# Fitting a nanobody to a clostridial GntR-type protein

The surface this nanobody covers is a largely helical patch on an HTH gntR-type domain-containing protein from Clostridia. It lies mostly toward the target's C terminus, where aromatic and aliphatic side chains are interspersed with polar groups.

Target sequence: MLRGDESVPEVKDKIVKADSRNEIYNFLRNQILSLAIEPGEMLSENSLSSQMSVSRALVRDALARLIEEGYIVVYPQRGTVVTMIDPERIKQSVHTHIVLEQAVIEEICRQGLTPEQREALEQTLAKQKEITGDNEVLELLAADEHLRYLLSTFCGKEHIWNYFRTMDCDLMRVNYLQYSTFNFKVYMSSLTRWEHTQVEGRLLVDNIMRGDAEAASLICSNHFNTILWNMDTLQGIYPQFFSR

Starting nanobody: EVQLVESGGGVVQPGGSLRLSCAASGFTFSNSINYWYRQAAGIERELIASIDPNGLTHYVKSVKGRFTISRDNSENTMYLQMNSLRAEDTGLYYCAKAVITPVPGIPFGYSPTYYWGQGTLVTVSS

Predicted starting complex, target first:
Amino acid sequence: MLRGDESVPEVKDKIVKADSRNEIYNFLRNQILSLAIEPGEMLSENSLSSQMSVSRALVRDALARLIEEGYIVVYPQRGTVVTMIDPERIKQSVHTHIVLEQAVIEEICRQGLTPEQREALEQTLAKQKEITGDNEVLELLAADEHLRYLLSTFCGKEHIWNYFRTMDCDLMRVNYLQYSTFNFKVYMSSLTRWEHTQVEGRLLVDNIMRGDAEAASLICSNHFNTILWNMDTLQGIYPQFFSR
Amino acid sequence: EVQLVESGGGVVQPGGSLRLSCAASGFTFSNSINYWYRQAAGIERELIASIDPNGLTHYVKSVKGRFTISRDNSENTMYLQMNSLRAEDTGLYYCAKAVITPVPGIPFGYSPTYYWGQGTLVTVSS
Repeated sequence: MLRGDESVPEVKDKIVKADSRNEIYNFLRNQILSLAIEPGEMLSENSLSSQMSVSRALVRDALARLIEEGYIVVYPQRGTVVTMIDPERIKQSVHTHIVLEQAVIEEICRQGLTPEQREALEQTLAKQKEITGDNEVLELLAADEHLRYLLSTFCGKEHIWNYFRTMDCDLMRVNYLQYSTFNFKVYMSSLTRWEHTQVEGRLLVDNIMRGDAEAASLICSNHFNTILWNMDTLQGIYPQFFSR
Repeated sequence: EVQLVESGGGVVQPGGSLRLSCAASGFTFSNSINYWYRQAAGIERELIASIDPNGLTHYVKSVKGRFTISRDNSENTMYLQMNSLRAEDTGLYYCAKAVITPVPGIPFGYSPTYYWGQGTLVTVSS
């Protein structure tokens, strides 16, 4: 499926249903993550309300959440604009993730996992394995987010996860571009970038379950450092999406 | 070695249309991103349109709605359909291609190689 037009976001004929506040937010976030609504694009509360057949108040609530998460900024006299992807912010996000996630890993390995926590990780990996990547990059991102969210919750750090959501807007869009752009097999492994991420997830969980914090921490840092390498390449490929 | 050759430039009246072509020759591998740039006299070259391996397109504001980038992978050719041309669209139009390959020694790291055409002139004047 080819991407839609630009000046006004193309709504794919989906009408938001029950729990419309969260569904409006998730829909708009996914349009921004997938670059269907591009960095620098202007949004209109009235236009979105009309296109989605929902009240302006519900749209406003969703936009406020996107502003808080850094996907959107409001300029006086210019309006509401999707933020440009900022490479420096990504570098800081990656550094923050490595430091905090390694601390989470160390705490989990020290505590050990309960049987319920082990089962939750296995269920998450099983669901990840079922995602084939066939036109479903957004599902790949959501699955990766969920795995990392669970790890934070196991050591009582779910509030740190909320802070990640306020700083990760650029990182999430670069991840989308990474998975969608580098969708081909590499070398002797015969894996795509996403398929490699699934292997990483399995290895991460296995090492956490063994209590091997050093191995798990290395897997974590390699995951994020590969994103930084590919971000430099993606910035060159899609200069129109990045600030500077 | 990959070479890009533009064609289709010429002189056209305001409001007219032109279709530019960019043919690639030589062997190419893997995914690529295709670009059209333009350069007016005394100004730096600017990106005006792009299309990635998944069909994601981008246009600079001044041409959005008037220009359409497309490609025919079976012919290794890219196109720029230019409608409603204006005097300010006058310039030298370049196609470019970023060919993406894996980097040996960096697992799942990628690097681009850029190729440029020599340009085709478009003049919009009465």

At the outset, the binder's CDR1 and CDR2 sit around target Ile237 and Tyr238, while CDR3 stretches from the target loop bearing Phe182 and Phe184 to the helix bearing Trp229. Numbering runs sequentially along each chain and follows no antibody scheme. All structures and changes in binding here are computed, not measured. Each mutant is made from, and compared with, the best design so far, called the template.

## 1. I33Y+P104I

The predicted verdict on I33Y+P104I is a severely impaired binder. In the template, CDR1's Ile33 rests against target Ile237, while CDR3's Pro104 has no lasting partner. The mutant cannot be placed reliably on the target, so contacts cannot tell us which edit is responsible.

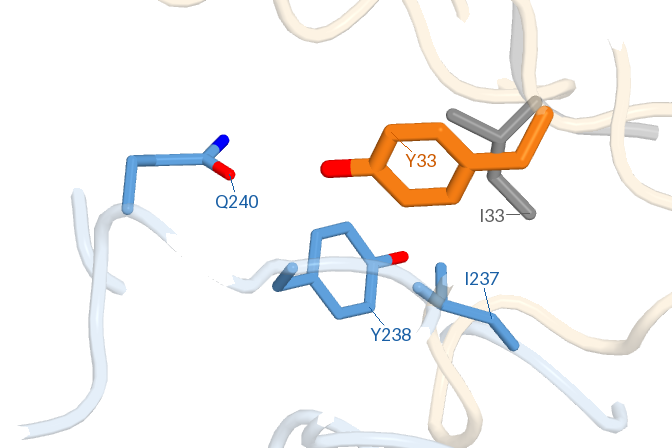
I33Y laid onto the template's pose, with the old side chain gray, the new one orange, and target Ile237, Tyr238 and Gln240 blue. Throughout, dashed lines are the polar contacts of just the one model drawn; the description keeps to bonds found in a majority of the models.

## 2. P112L

P112L leaves predicted affinity about as it is. Pro112 in CDR3 touches target Thr233, and leucine extends that contact to Gly236 and Ile237. Meanwhile, framework Leu47 parts from target Gln240, so gain and loss may cancel. The template keeps its proline.

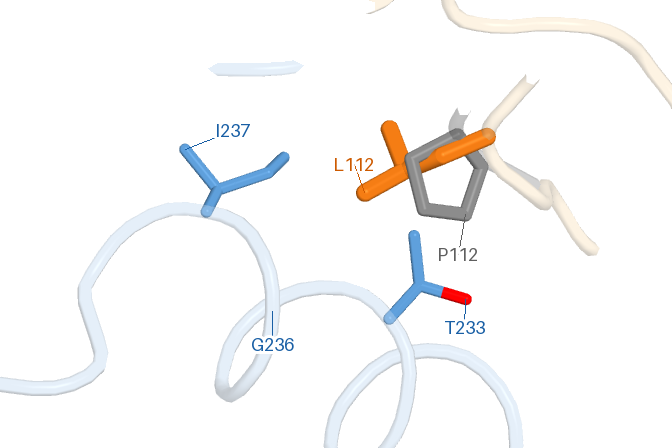
P112L beside target Thr233, Gly236 and Ile237.

## 3. G109R

G109R is predicted to make the nanobody a more potent binder. Gly109 in CDR3 only grazes target Trp229 and Asn230, whereas arginine lies against the tryptophan. The pose shifts, costing binder Val103 its contact with that residue and binder Tyr110 its backbone hydrogen bond to it. A long, cationic side chain suits an indole ring, which plausibly outweighs those losses. This mutant becomes the template.

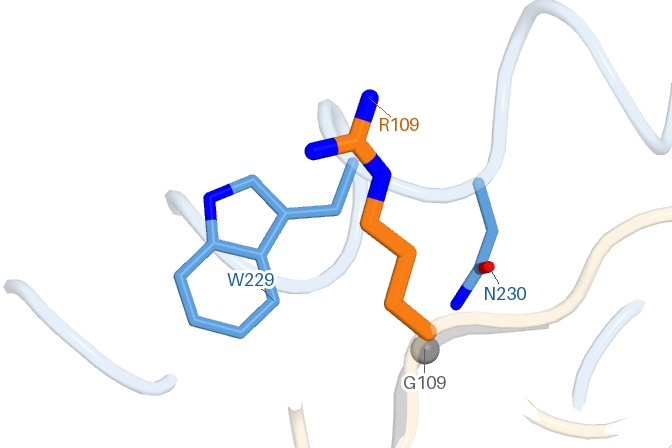
G109R with target Trp229 and Asn230.

## 4. Y35V+D52I

With Y35V+D52I, computed affinity falls far below the template's. CDR1's Tyr35 touches target Ile237 and hydrogen-bonds to its backbone, but the shorter valine has no stable partner. In CDR2, isoleucine preserves Asp52's contact with target Tyr238 without the hydrogen bond. The binder shifts, and its Asn54 loses a bond to the backbone of target Ser180. Lost polar anchoring is a likely cause, and neither edit is kept.

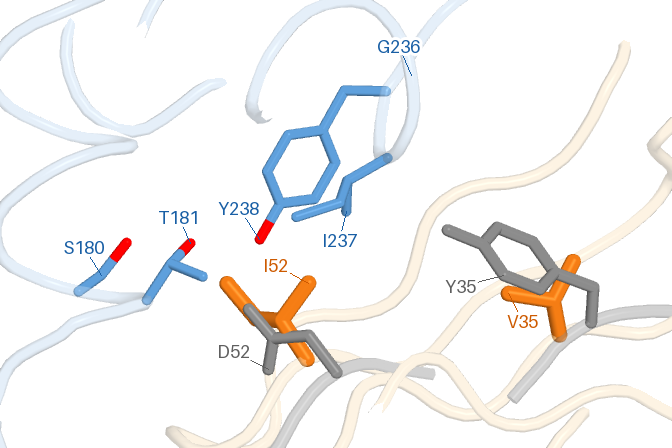
Y35V+D52I among target Ser180, Thr181, Gly236, Ile237 and Tyr238.

## 5. D52W+Y110M

It seems that D52W+Y110M leaves modelled affinity much lower. Trp52 spreads across target Leu35, Leu177, Ser180, Tyr238 and Phe241, but the hydrogen bonds made by binder Asp52 and Asn54 disappear again. In CDR3, Met110 retains the tyrosine's backbone bonds and its contact with target Phe182, but lets go of Phe184. Either edit could be the costly one, and the template stands.

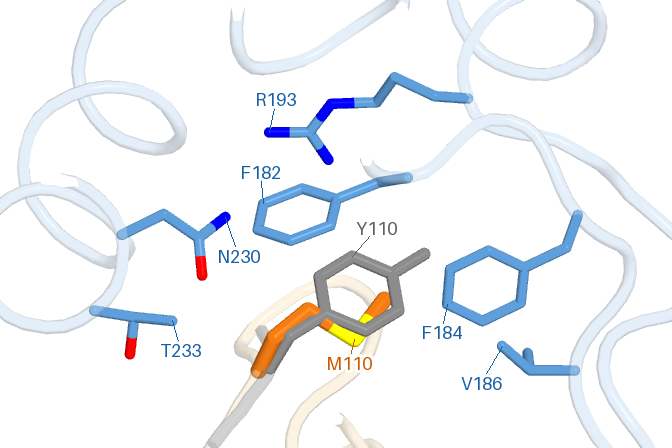
Y110M with target Phe182, Phe184, Val186, Arg193, Asn230 and Thr233.

## 6. Y35M

The predicted effect of Y35M on binding is strongly negative. Methionine reproduces neither the tyrosine's contact with target Ile237 nor its bond to that backbone. Other contacts rearrange: binder Asp52 and Asn54 gain hydrogen bonds to target Ser180 and Asn183, for example, while binder Phe108 leaves target Arg193. The gains apparently cannot replace the tyrosine, which stays.

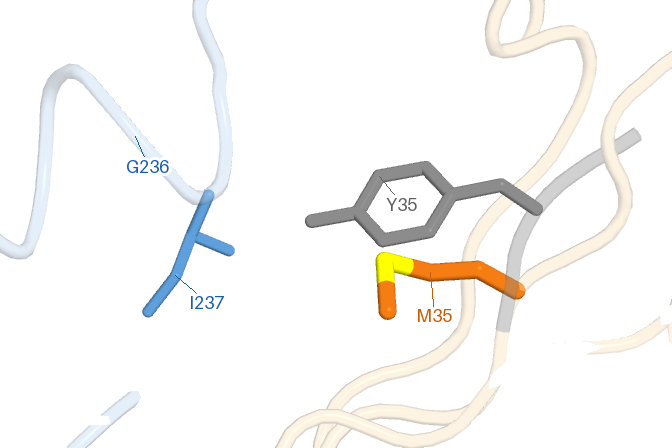
Y35M near target Gly236 and Ile237.

## 7. Y35F

For Y35F, the computed verdict is an impaired binder. Phenylalanine still meets target Ile237 but lacks the hydroxyl that bonds to its backbone, and a new contact between binder His58 and target Phe241 does not compensate. The penalty is smaller than with methionine, suggesting that ring and hydroxyl both contribute. Tyr35 is retained.

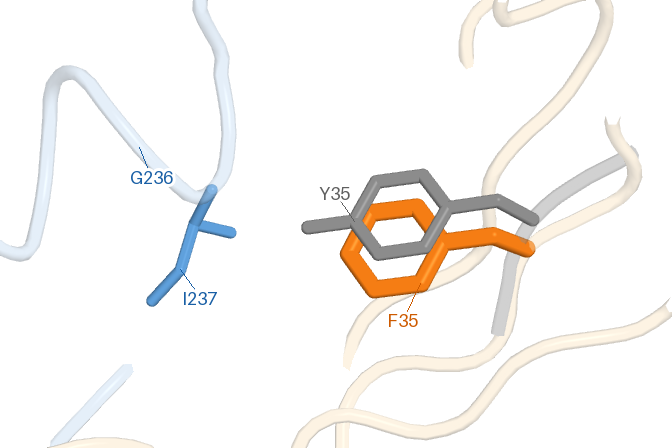
Y35F near target Gly236 and Ile237.

## 8. I100Y

I100Y greatly weakens predicted affinity. Ile100 in CDR3 nestles against target Phe182 and Phe184, and a larger, more polar side chain may fit poorly there. That is conjecture, because the mutant yields no trustworthy pose. The template is unchanged.

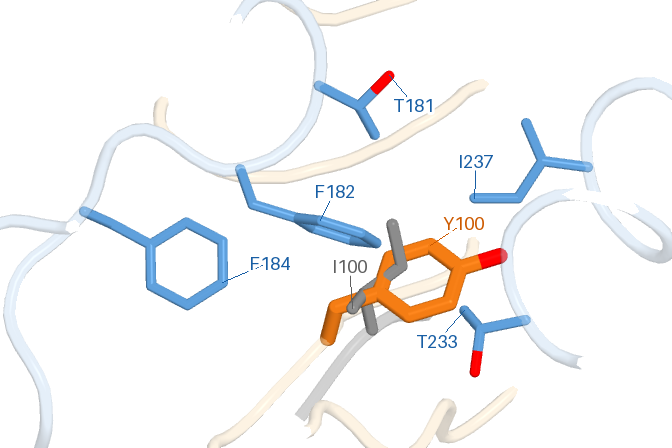
I100Y with target Thr181, Phe182, Phe184, Thr233 and Ile237.

## 9. H58W

H58W is expected to make the nanobody bind more potently than the template. His58 in CDR2 touches target Glu38 and Gln240 and hydrogen-bonds to the glutamate. Tryptophan gives up the bond, keeps both neighbours and also reaches target Phe241. Covering that aromatic side chain with a broad indole seems worth more than the polar link. Trp58 is carried forward alongside Arg109.

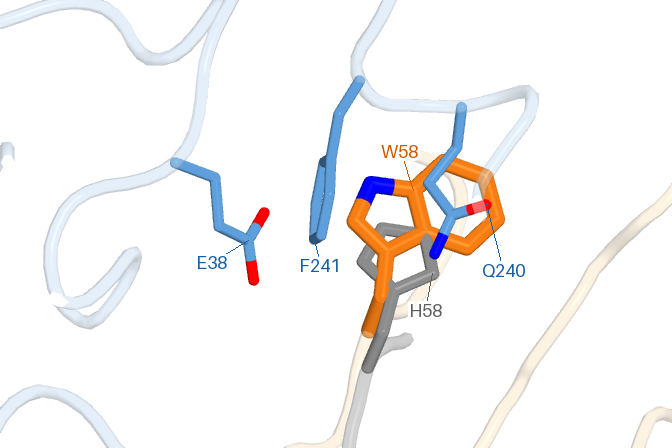
H58W beside target Glu38, Gln240 and Phe241.

## 10. I100V+P112I

With I100V+P112I, modelled affinity is sharply diminished. Val100 keeps target Phe182 but exchanges Phe184 for Ile237. Ile112 keeps the proline's contact with target Ile237 but loses Thr233. As both converge on Ile237, binder Tyr35 stops resting against it, so these modest CDR3 edits may disturb a shared fit. Neither is adopted.

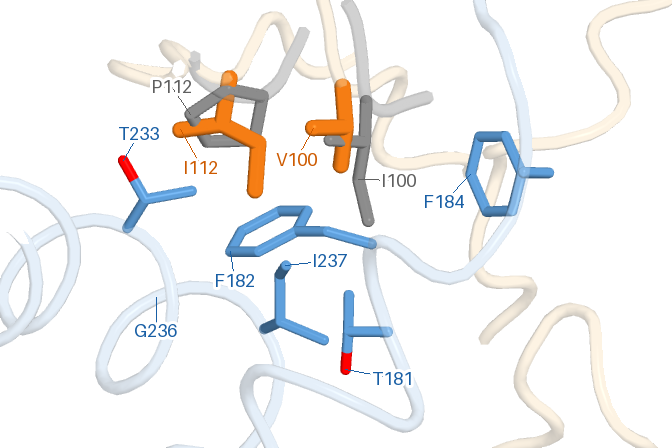
I100V+P112I among target Phe182, Phe184, Thr233 and Ile237.

## 11. I33L+F108G

It appears that I33L+F108G leaves predicted affinity higher. Leu33 holds on to target Ile237 and adds Tyr238. Gly108 surrenders the phenyl ring's contacts with target Leu191, Arg193 and His196 but preserves the backbone bond to Asn230.

Nearby, the backbone of binder Pro107 now bonds to target His196, binder Arg109 bonds to target Thr226, and binder Val103 returns to target Trp229. In CDR2, Leu56 leaves target Leu35. Glycine may let CDR3 settle more closely, but its share cannot be separated from the leucine's. Both edits enter the template.

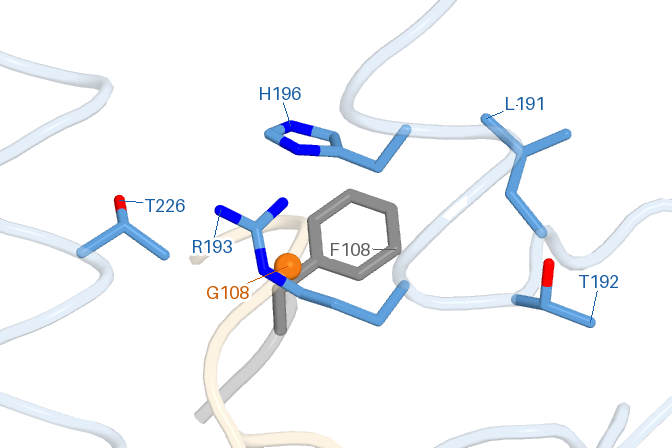
F108G with target Leu191, Thr192, Arg193, His196 and Thr226.

## 12. N54Y

The computed effect of N54Y on binding is negative. Asn54 in CDR2 bonds to the target backbone at Ser180, while the longer tyrosine bonds at Asn183 instead. Binder Leu47 gains target Pro239, but binder Leu56 loses target Phe241 and binder Pro107 loses its bond to target His196. Accommodating the ring may unsettle the wider interface, and Asn54 stays.

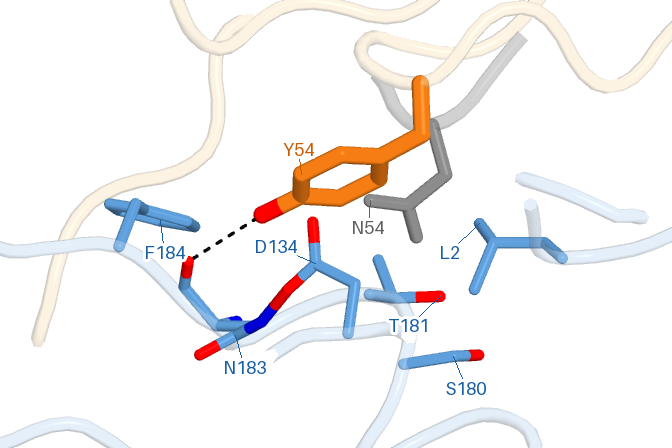
N54Y with target Ser180, Thr181, Asn183 and Phe184.

## 13. I100Y

On the current template, the predicted verdict on I100Y is a badly impaired binder. Ile100 here touches target Phe182, Phe184 and Ile237, and tyrosine trades Phe184 for Thr233. Binder Tyr110 also loses target Phe184, binder Tyr114 leaves target Ile237, and binder Ser50 loses its bond to target Gln240. The ring probably crowds a snug hydrophobic cluster, and the edit is dropped.

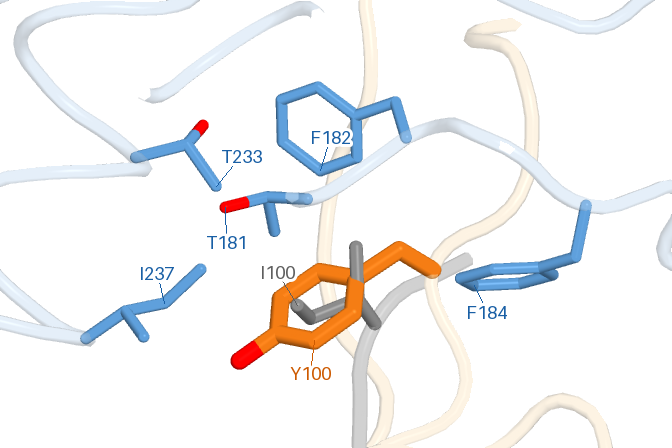
I100Y among target Thr181, Phe182, Phe184, Thr233 and Ile237.

## 14. N31D+W58Y

N31D+W58Y drastically weakens modelled affinity. CDR1's Asn31 leans on target Phe184, whereas the charged aspartate finds no consistent partner. Tyr58 keeps the tryptophan's contact with target Phe241 but not Gln240. The binder moves, its Pro102 gaining target Tyr187 while its Leu33 loses target Tyr238 and its Tyr35 and Ser50 lose their hydrogen bonds. Either edit could drive the shift, and neither is kept.

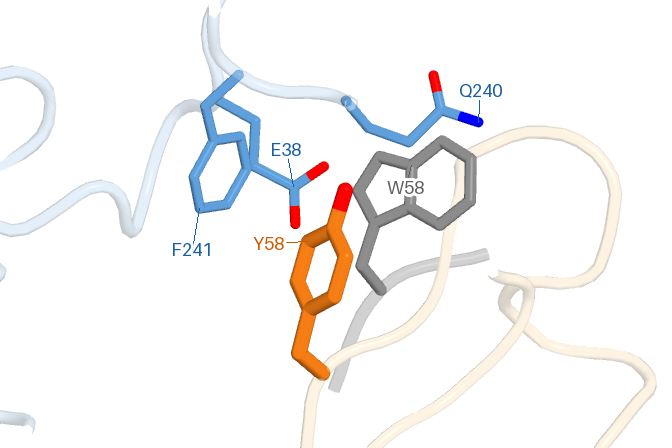
W58Y beside target Glu38, Gln240 and Phe241.

## 15. Y35W

Y35W is predicted to make the nanobody a far less potent binder. Like tyrosine, tryptophan touches target Ile237 and bonds to its backbone, so its own contacts do not explain the drop. Its bulk may displace neighbours, since binder Leu33, Ser50 and Leu56 lose their links to target Tyr238, Gln240 and Phe241, respectively. The template keeps Tyr35.

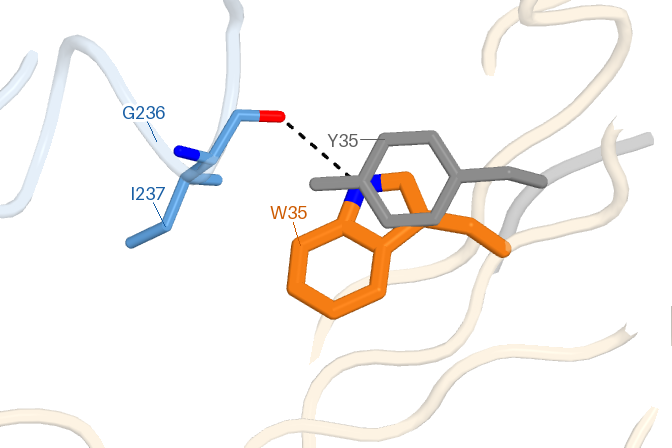
Y35W near target Gly236 and Ile237.

## What this target wants

The best design carries I33L+H58W+F108G+G109R. It is predicted to bind far better than the starting nanobody, with a confidently modelled interface.

Final nanobody: EVQLVESGGGVVQPGGSLRLSCAASGFTFSNSLNYWYRQAAGIERELIASIDPNGLTWYVKSVKGRFTISRDNSENTMYLQMNSLRAEDTGLYYCAKAVITPVPGIPGRYSPTYYWGQGTLVTVSS

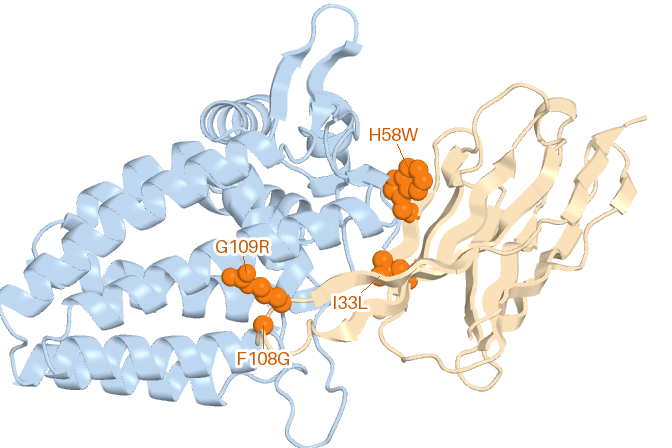
The whole final complex, with the target pale blue, the binder pale orange, and side chains that differ from the start as orange spheres.

The predictions favor a closely fitted hydrophobic core over target Phe182, Phe184, Ile237 and Tyr238. On the binder, that means tyrosine at 35, offering both a ring and a hydrogen bond, and isoleucine at 100. Short polar residues suit binder positions 52 and 54, and tyrosine suits 110, although Asp52 and Tyr110 are tested only in paired edits.

Around that core, the predictions reward covering the target's other aromatics, with binder Trp58 against target Phe241 and binder Arg109 against target Trp229. Binder Leu33 and Gly108 are favored as a pair, with the CDR3 backbone bonding to target His196 and Asn230.

They disfavor shrinking or enlarging binder Tyr35, removing its hydroxyl, or putting tyrosine at binder positions 54 or 100. Extra contact alone is a poor guide, because a larger side chain can gain partners while its neighbours lose theirs.